# Minibinder substitutions against zinc finger BED domain-containing protein 5-like

The target is zinc finger BED domain-containing protein 5-like from Diabrotica undecimpunctata.

Target sequence: MTSNQDLHRRFTNDKNIFYLAYLSDFFETLNVLNLKLQGRKNLLNTNDAIKGFIEKISLRQRRLHSSKPNFSSFPKINDLLDDIQALPLHLVSDLKDFISRHLEEQKNQIRKYFPDVSWENWEFKLTRDPFYIEVDILPVNLQEQAIDLKCDSQAKADFANMDLEKFWLT

Starting minibinder: MEEEYTAEEIFDELWKIAKEVLDKFPEEESEESPEEIFKEYLEKSPITVKKIPSDQSDLYEEVVRGALSYVKIFYIFKN

Structure prediction before any mutation:
Amino acid sequence: MTSNQDLHRRFTNDKNIFYLAYLSDFFETLNVLNLKLQGRKNLLNTNDAIKGFIEKISLRQRRLHSSKPNFSSFPKINDLLDDIQALPLHLVSDLKDFISRHLEEQKNQIRKYFPDVSWENWEFKLTRDPFYIEVDILPVNLQEQAIDLKCDSQAKADFANMDLEKFWLT
Amino acid sequence: MEEEYTAEEIFDELWKIAKEVLDKFPEEESEESPEEIFKEYLEKSPITVKKIPSDQSDLYEEVVRGALSYVKIFYIFKN
Repeated sequence: MTSNQDLHRRFTNDKNIFYLAYLSDFFETLNVLNLKLQGRKNLLNTNDAIKGFIEKISLRQRRLHSSKPNFSSFPKINDLLDDIQALPLHLVSDLKDFISRHLEEQKNQIRKYFPDVSWENWEFKLTRDPFYIEVDILPVNLQEQAIDLKCDSQAKADFANMDLEKFWLT
Repeated sequence: MEEEYTAEEIFDELWKIAKEVLDKFPEEESEESPEEIFKEYLEKSPITVKKIPSDQSDLYEEVVRGALSYVKIFYIFKN
């Protein structure tokens, strides 16, 4: 029978090592984004890279919460799991909860630091998909005009039958 | 008296330092890079090396390197 002190120390070390491994995996993903952006100073290419990063984070969250333990997106965590015999189920659940919460917070921080990505999203969507865009994502001063456009059957027919550039010039 | 830092506490401190560097840096006329200022703040931080268990030291160094990449990303976009 192991003492309570020995058992507590072992669980604390194992938990912290896994959390550090997650942070290393996450920051490596940030480093890949950083390298991608260093060669691109164009605002549009930058916005595409940030969008892609957020989408990849969302994908990793979904994989993490699938029906089976799925750390395929976290190589250092997988390496640690291969090296130990068993991690208690409550620690695996705590690790998943920590990762998912941390990833969600990081997406929110990225959105706050790069508001132009959100700004370009509504303009890009309005230009390319004016009849199915959610009006609520538009600036308030454009929302009523967007509703008028969405309800314009002739404009909808024209959009379906014209080149994008030609439609917006008319 | 000796306390081990959790990964959450380490991340929160590194994140705090990164934000402090980024908030100050656009308004400073310094010859030091954001990375150099980040390292300077880290040296003053309570998460010093002597409080990191030796079997976690390699992972800690990788996390610090990743946090520097975070500073680099946000510095690019603030300029």

All structures and outcomes here were computed rather than measured, so real binding may differ.

## R65N/F74Y/F77Y

This helix 3 variant scored above the starting design and was carried forward. Binder Y77 gave up target L37, reached I50, and hydrogen bonded to the backbone of loop residues D116 and V117, which phenylalanine's side chain cannot do. Binder Y74 lost target I110 but stayed against Y113 and F114, while binder L22 and D23 also engaged Y113. Position 65 had no stable contact before or after. The new hydrogen bonds plausibly helped, although no substitution was tested separately.

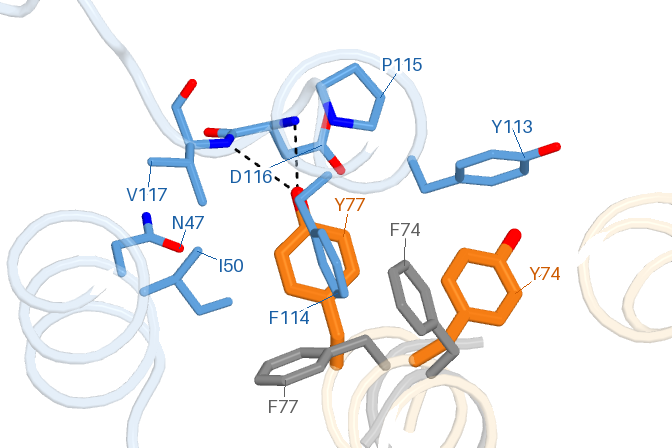
F74Y and F77Y near target I50, Y113, F114, D116 and V117, with old side chains gray, new ones orange and target residues blue. Dashes in these pictures mark polar contacts in a single prediction; a bond that most other predictions lack is treated as absent in the text.

## Y74A

Y74A was predicted to be deleterious and was dropped. The tyrosine had packed against target Y113 and F114, whereas alanine only grazed F114. Binder D23 also lost its hydrogen bond to Y113, and binder K72 and I76 lost target N34 and L37. The ring probably both covered the aromatic patch and steadied nearby contacts.

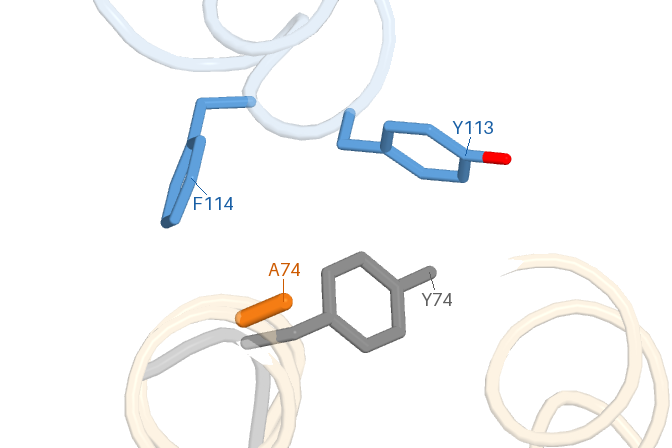
Y74A beside target Y113 and F114.

## L59H

Predicted affinity decreased with L59H, so leucine stayed. This helix 3 histidine kept target L20 and A21 and added S24 and K76, but farther along the helix, binder Y77 lost V117. A polar imidazole may have suited the greasy L20/A21 surface poorly despite touching more of the target.

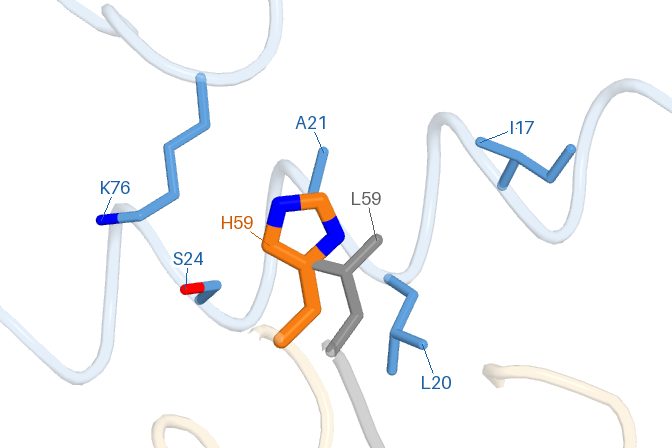
L59H with target L20, A21, S24 and K76.

## W15M

W15M, in helix 1, ranked lower and was rejected. Tryptophan had lain against target Q109 and Y113, while the smaller, flexible methionine contacted F27 instead. Hydrogen bonds from binder D23 to target Y113 and from binder Y77 to the D116 backbone disappeared too, suggesting that the indole supported that region in this design.

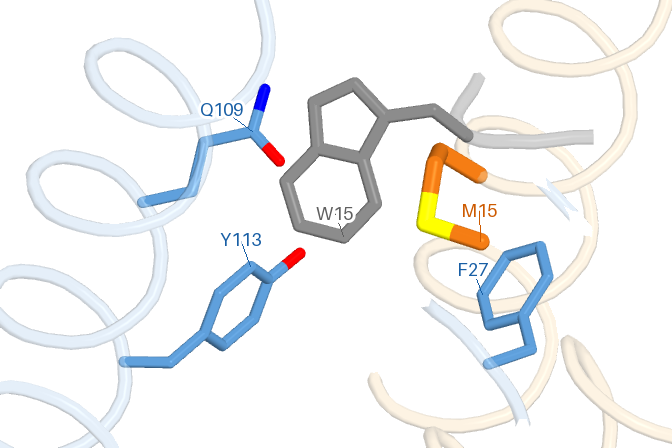
W15M with target F27, Q109 and Y113.

## E8I/I10L/Q56E

This variant scored below the best design so far and was set aside. In the binder loop, Q56 had hydrogen bonded to target N13 and N16. Glutamate, which lacks the amide donor, kept only the packing against I17 and L20. In helix 1, I8 retained target F98 but lost Y19, and position 10 skimmed L20 as before. The missing hydrogen bonds were one possible cause.

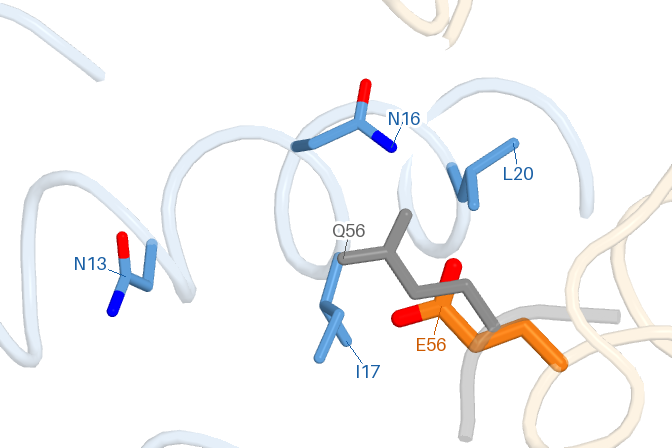
Q56E near target N13, N16, I17 and L20.

## L59Y/V63T/S69A/Y70F

Predicted affinity increased with these helix 3 substitutions, and all were kept. Binder Y59 touched target L20, A21, S24 and K76, just as histidine had, so those contacts alone could not explain the gain. Binder T63 retained only F27 from valine's L23/S24/F27 patch, and A69 added target N31 and N34 to L30.

Without its hydroxyl, binder F70 lost the hydrogen bond to target Q106 and traded F26 and F27 for Y113 and F114, keeping L30. Binder W15 now met F27. Better hydrophobic packing may have outweighed the lost bond, but the credit belonged to the set.

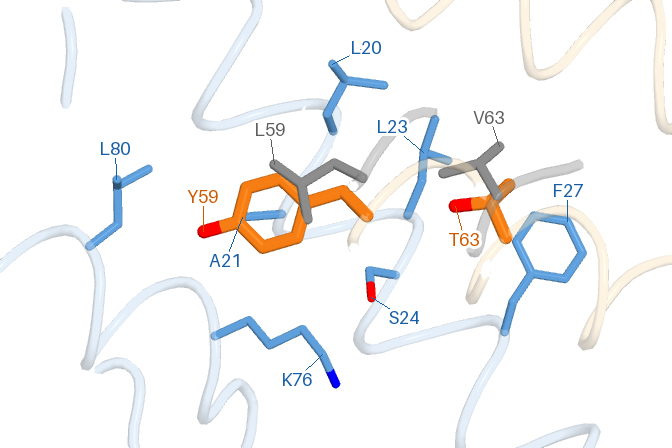
L59Y and V63T with target L20, A21, L23, S24, F27 and K76.

## L22M

L22M was predicted to be neutral and was not adopted. Both hydrophobic side chains packed against target Y113 from helix 1. Binder F70 exchanged Y113 for I110, with no evident net benefit.

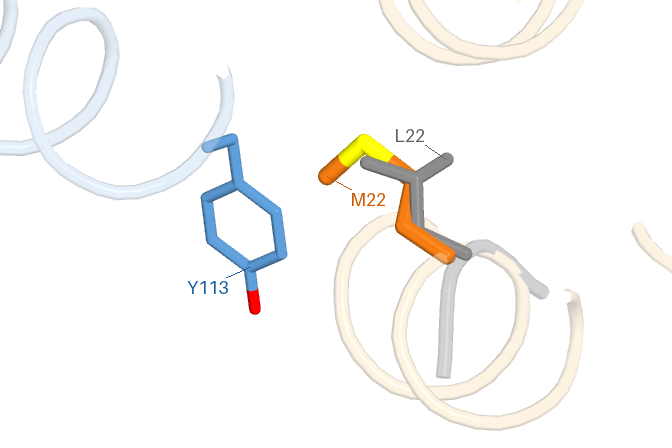
L22M against target Y113.

## E62T

The E62T variant ranked higher and became the best design so far. Glutamate in helix 3 had formed a hydrogen bond to target S24 and a salt bridge with K76, whereas threonine packed against S24 and E28. New hydrogen bonds linked binder K19 to target Q109 and the binder G66 backbone to N31. A short, uncharged side chain may have let the helix settle better and avoided repulsion from acidic E28.

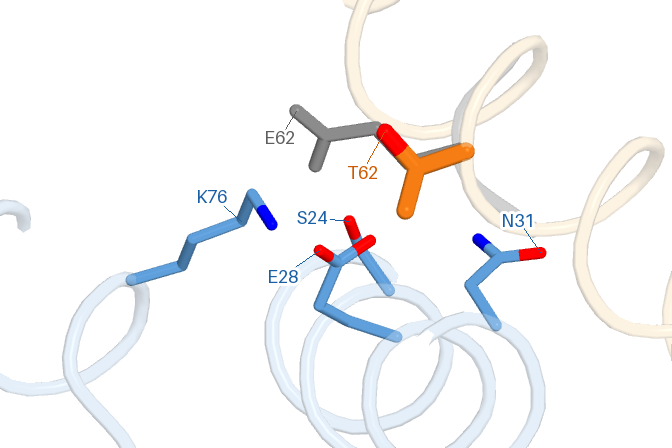
E62T among target S24, E28, N31 and K76.

## D58E

D58E left predicted affinity essentially unchanged, and aspartate was retained. Neither acidic side chain made a lasting target contact from this helix 3 position.

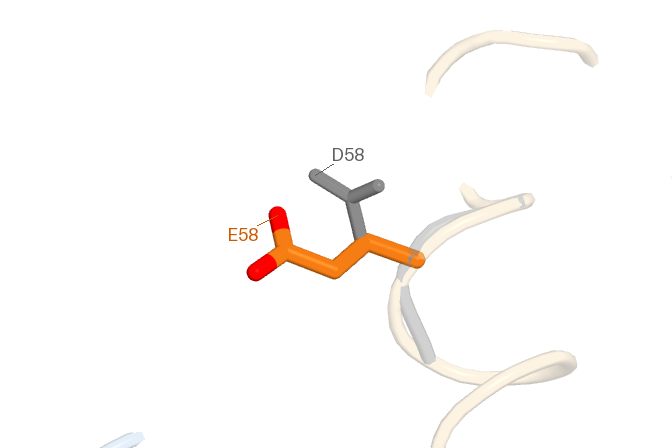
D58E, with no target residue close enough to be drawn.

## T6S/W15S/I73T

This combination scored level with the best design so far and was not kept. Binder I73 had packed against target L30, L33, N34, L37, I50 and F114. Threonine kept L37 and F114 and hydrogen bonded to N34. Binder S15 lost target F27, although binder A67 picked it up, and loop position 6 still just brushed N16.

The hydrogen bonds from binder K19 and G66 vanished, while binder T63 gained one to the target S24 backbone. Gains may have offset losses, and tryptophan was evidently dispensable in this combination.

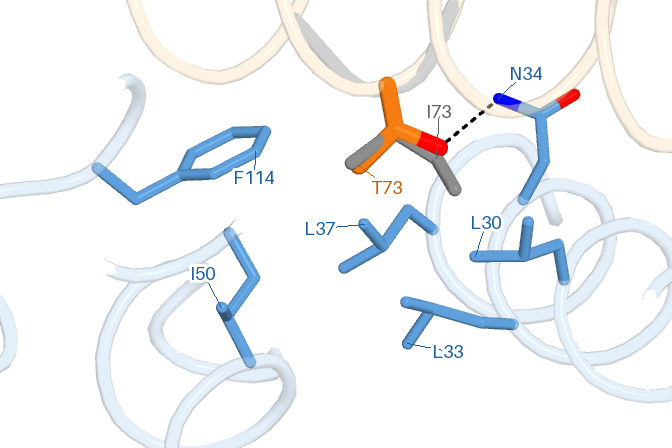
I73T with target L30, L33, N34, L37, I50 and F114.

## D58E/F70L/I76T

These helix 3 substitutions ranked about the same, so none was carried forward. Binder L70 kept only target F114, losing L30, I110 and Y113. Binder T76 exchanged packing on L37 for a hydrogen bond to Q38, which may have compensated. Position 58 again made no steady contact.

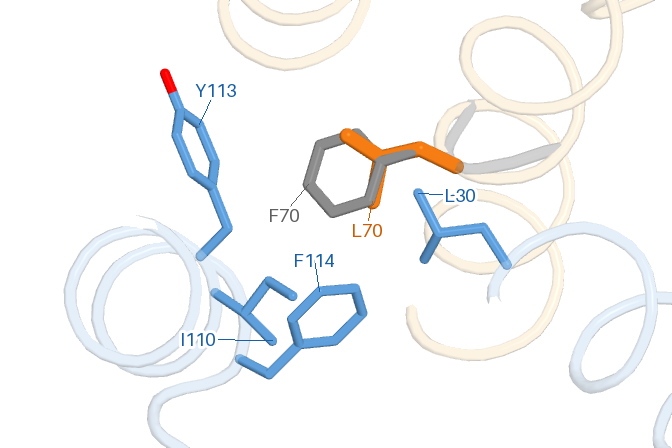
F70L near target L30, I110, Y113 and F114.

## K72N

Predicted affinity held steady with K72N, and lysine stayed. It had packed against target N34 from helix 3, while the shorter asparagine hardly reached it, so that contact probably contributed little.

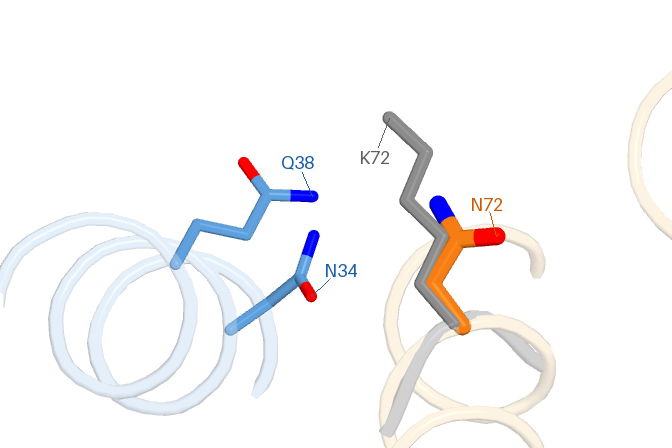
K72N beside target N34 and Q38.

## I10L

I10L alone was predicted to be neutral and was not adopted. Both isomers made only glancing contact with target L20. This suggested that E8I or Q56E had caused the earlier decrease, although the background had since changed.

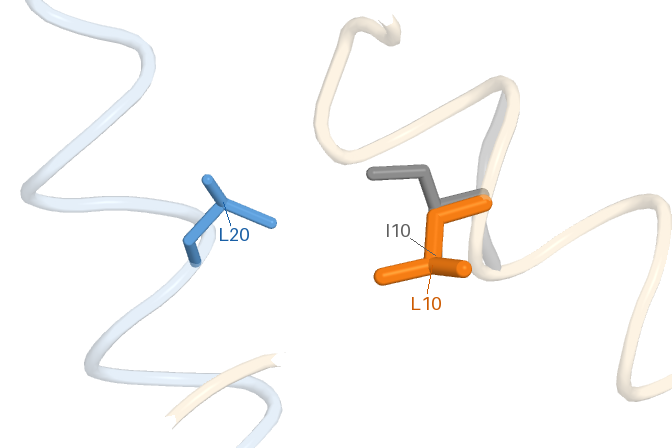
I10L near target L20.

## Q56M/Y74W/Y77F

This variant scored far below the best design so far and was discarded. Binder F77 still packed around target I50 and F114 but, lacking the hydroxyl, lost the hydrogen bonds to D116. The bulkier W74 kept target Y113 and F114, M56 kept L20 but lost I17, and binder G66 lost its bond to N31. Losing the polar anchor at 77 was a plausible cause, though the other substitutions could have contributed.

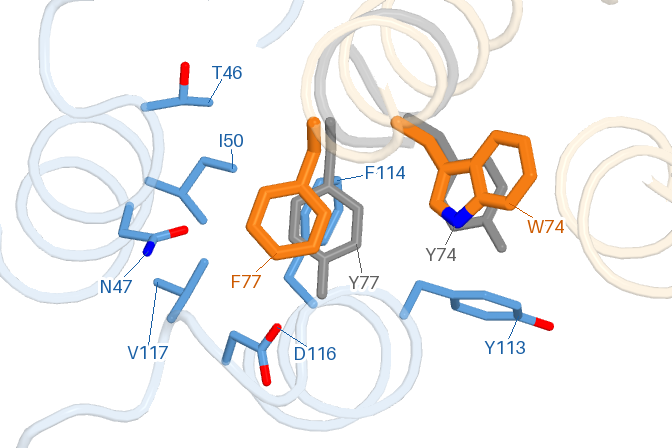
Y74W and Y77F with target I50, Y113, F114, D116 and V117.

## E8R/D23F/A69S/I73M

Predicted affinity decreased sharply, and the variant was dropped. No reliable binding mode emerged, so only the old contacts could be assessed. Binder D23 had hydrogen bonded to target Y113, which a phenylalanine side chain cannot do, and I73 had filled the patch around L33, L37 and I50. Binder A69 had sat against target L30, N31 and N34, while E8 scarcely touched F98. The cause could not be isolated.

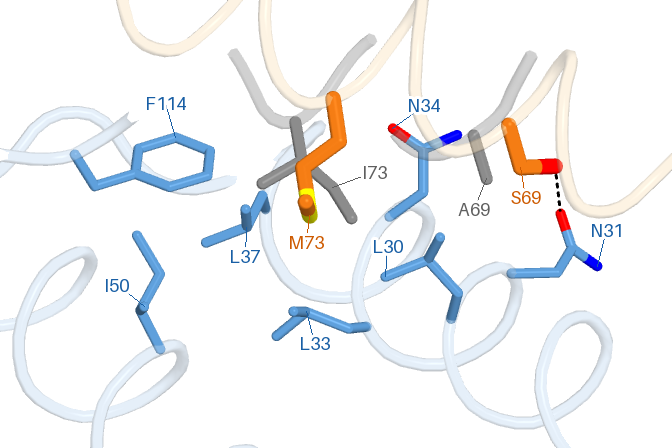
A69S and I73M with target L30, N31, L33, N34, L37, I50 and F114.

## A7Q/W15V/T63V/G66H

This set ranked far lower and was rejected. Its placement on the target was too uncertain to read contacts from. Binder A7 and G66 had approached closely enough for backbone hydrogen bonds to target N16 and N31, respectively, so larger side chains may have clashed. Binder W15 and T63 had both touched F27, but serine at 15 and valine at 63 had been accommodated before, making them weaker suspects.

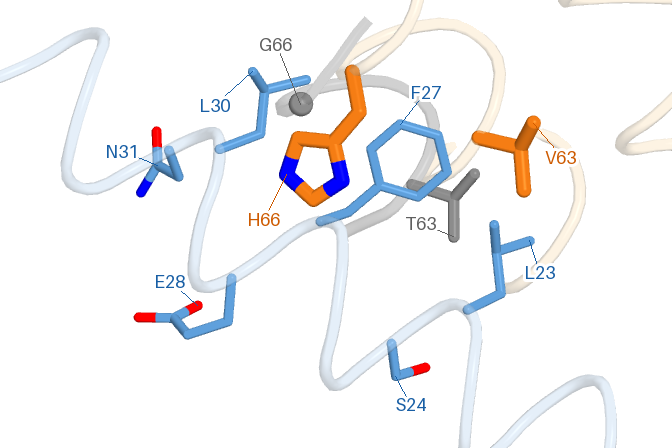
T63V and G66H near target S24, F27, E28, L30 and N31.

## L22M with T62 present

Repeating L22M made no appreciable difference to predicted affinity, and leucine remained. Methionine again packed against target Y113, binder F70 again lost that residue, and binder W15 gained Q109.

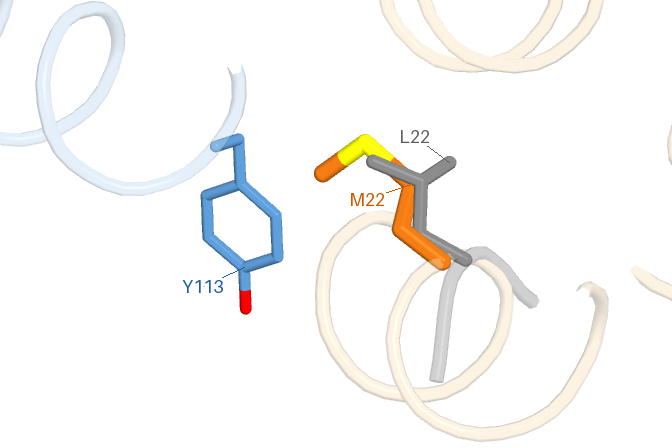
L22M next to target Y113.

## What the predictions favor

The best design overall carried L59Y/E62T/V63T/R65N/S69A/Y70F/F74Y/F77Y. It ranked far above the start, with a confidently modelled interface.

Final minibinder: MEEEYTAEEIFDELWKIAKEVLDKFPEEESEESPEEIFKEYLEKSPITVKKIPSDQSDYYETTVNGALAFVKIYYIYKN

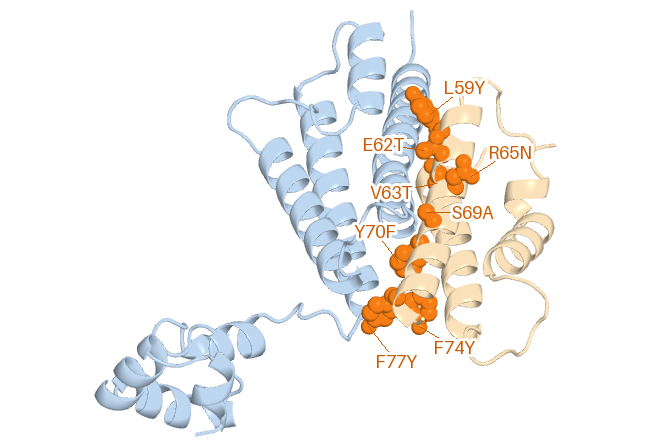
The final complex, with the target pale blue, the binder pale orange and side chains that differ from the start as orange spheres.

The predictions favored a largely hydrophobic helix 3 face with polar anchors. Binder 74 preferred an aromatic ring to alanine against target Y113 and F114, and tyrosine at 77 added hydrogen bonding to D116. Binder F70 and I73 covered the region around target L30 and F114, though smaller residues were tolerated in combinations. At 62, threonine was favored over glutamate near target E28, and Y59, over target L20 and A21, came as part of a beneficial set.

In helix 1, binder F11 packed against target L23, F27, H102 and Q106 but was never varied, and K19 and D23 hydrogen bonded to Q109 and Y113. Conservative changes at binder 10, 22, 58 and 72 were neutral.

The predictions argued against Y74A, L59H and W15M in the backgrounds tested. More tentatively, since the evidence came from combined substitutions, they favored keeping binder A7 and G66 small, retaining D23 and Q56, and preserving the hydroxyl of Y77.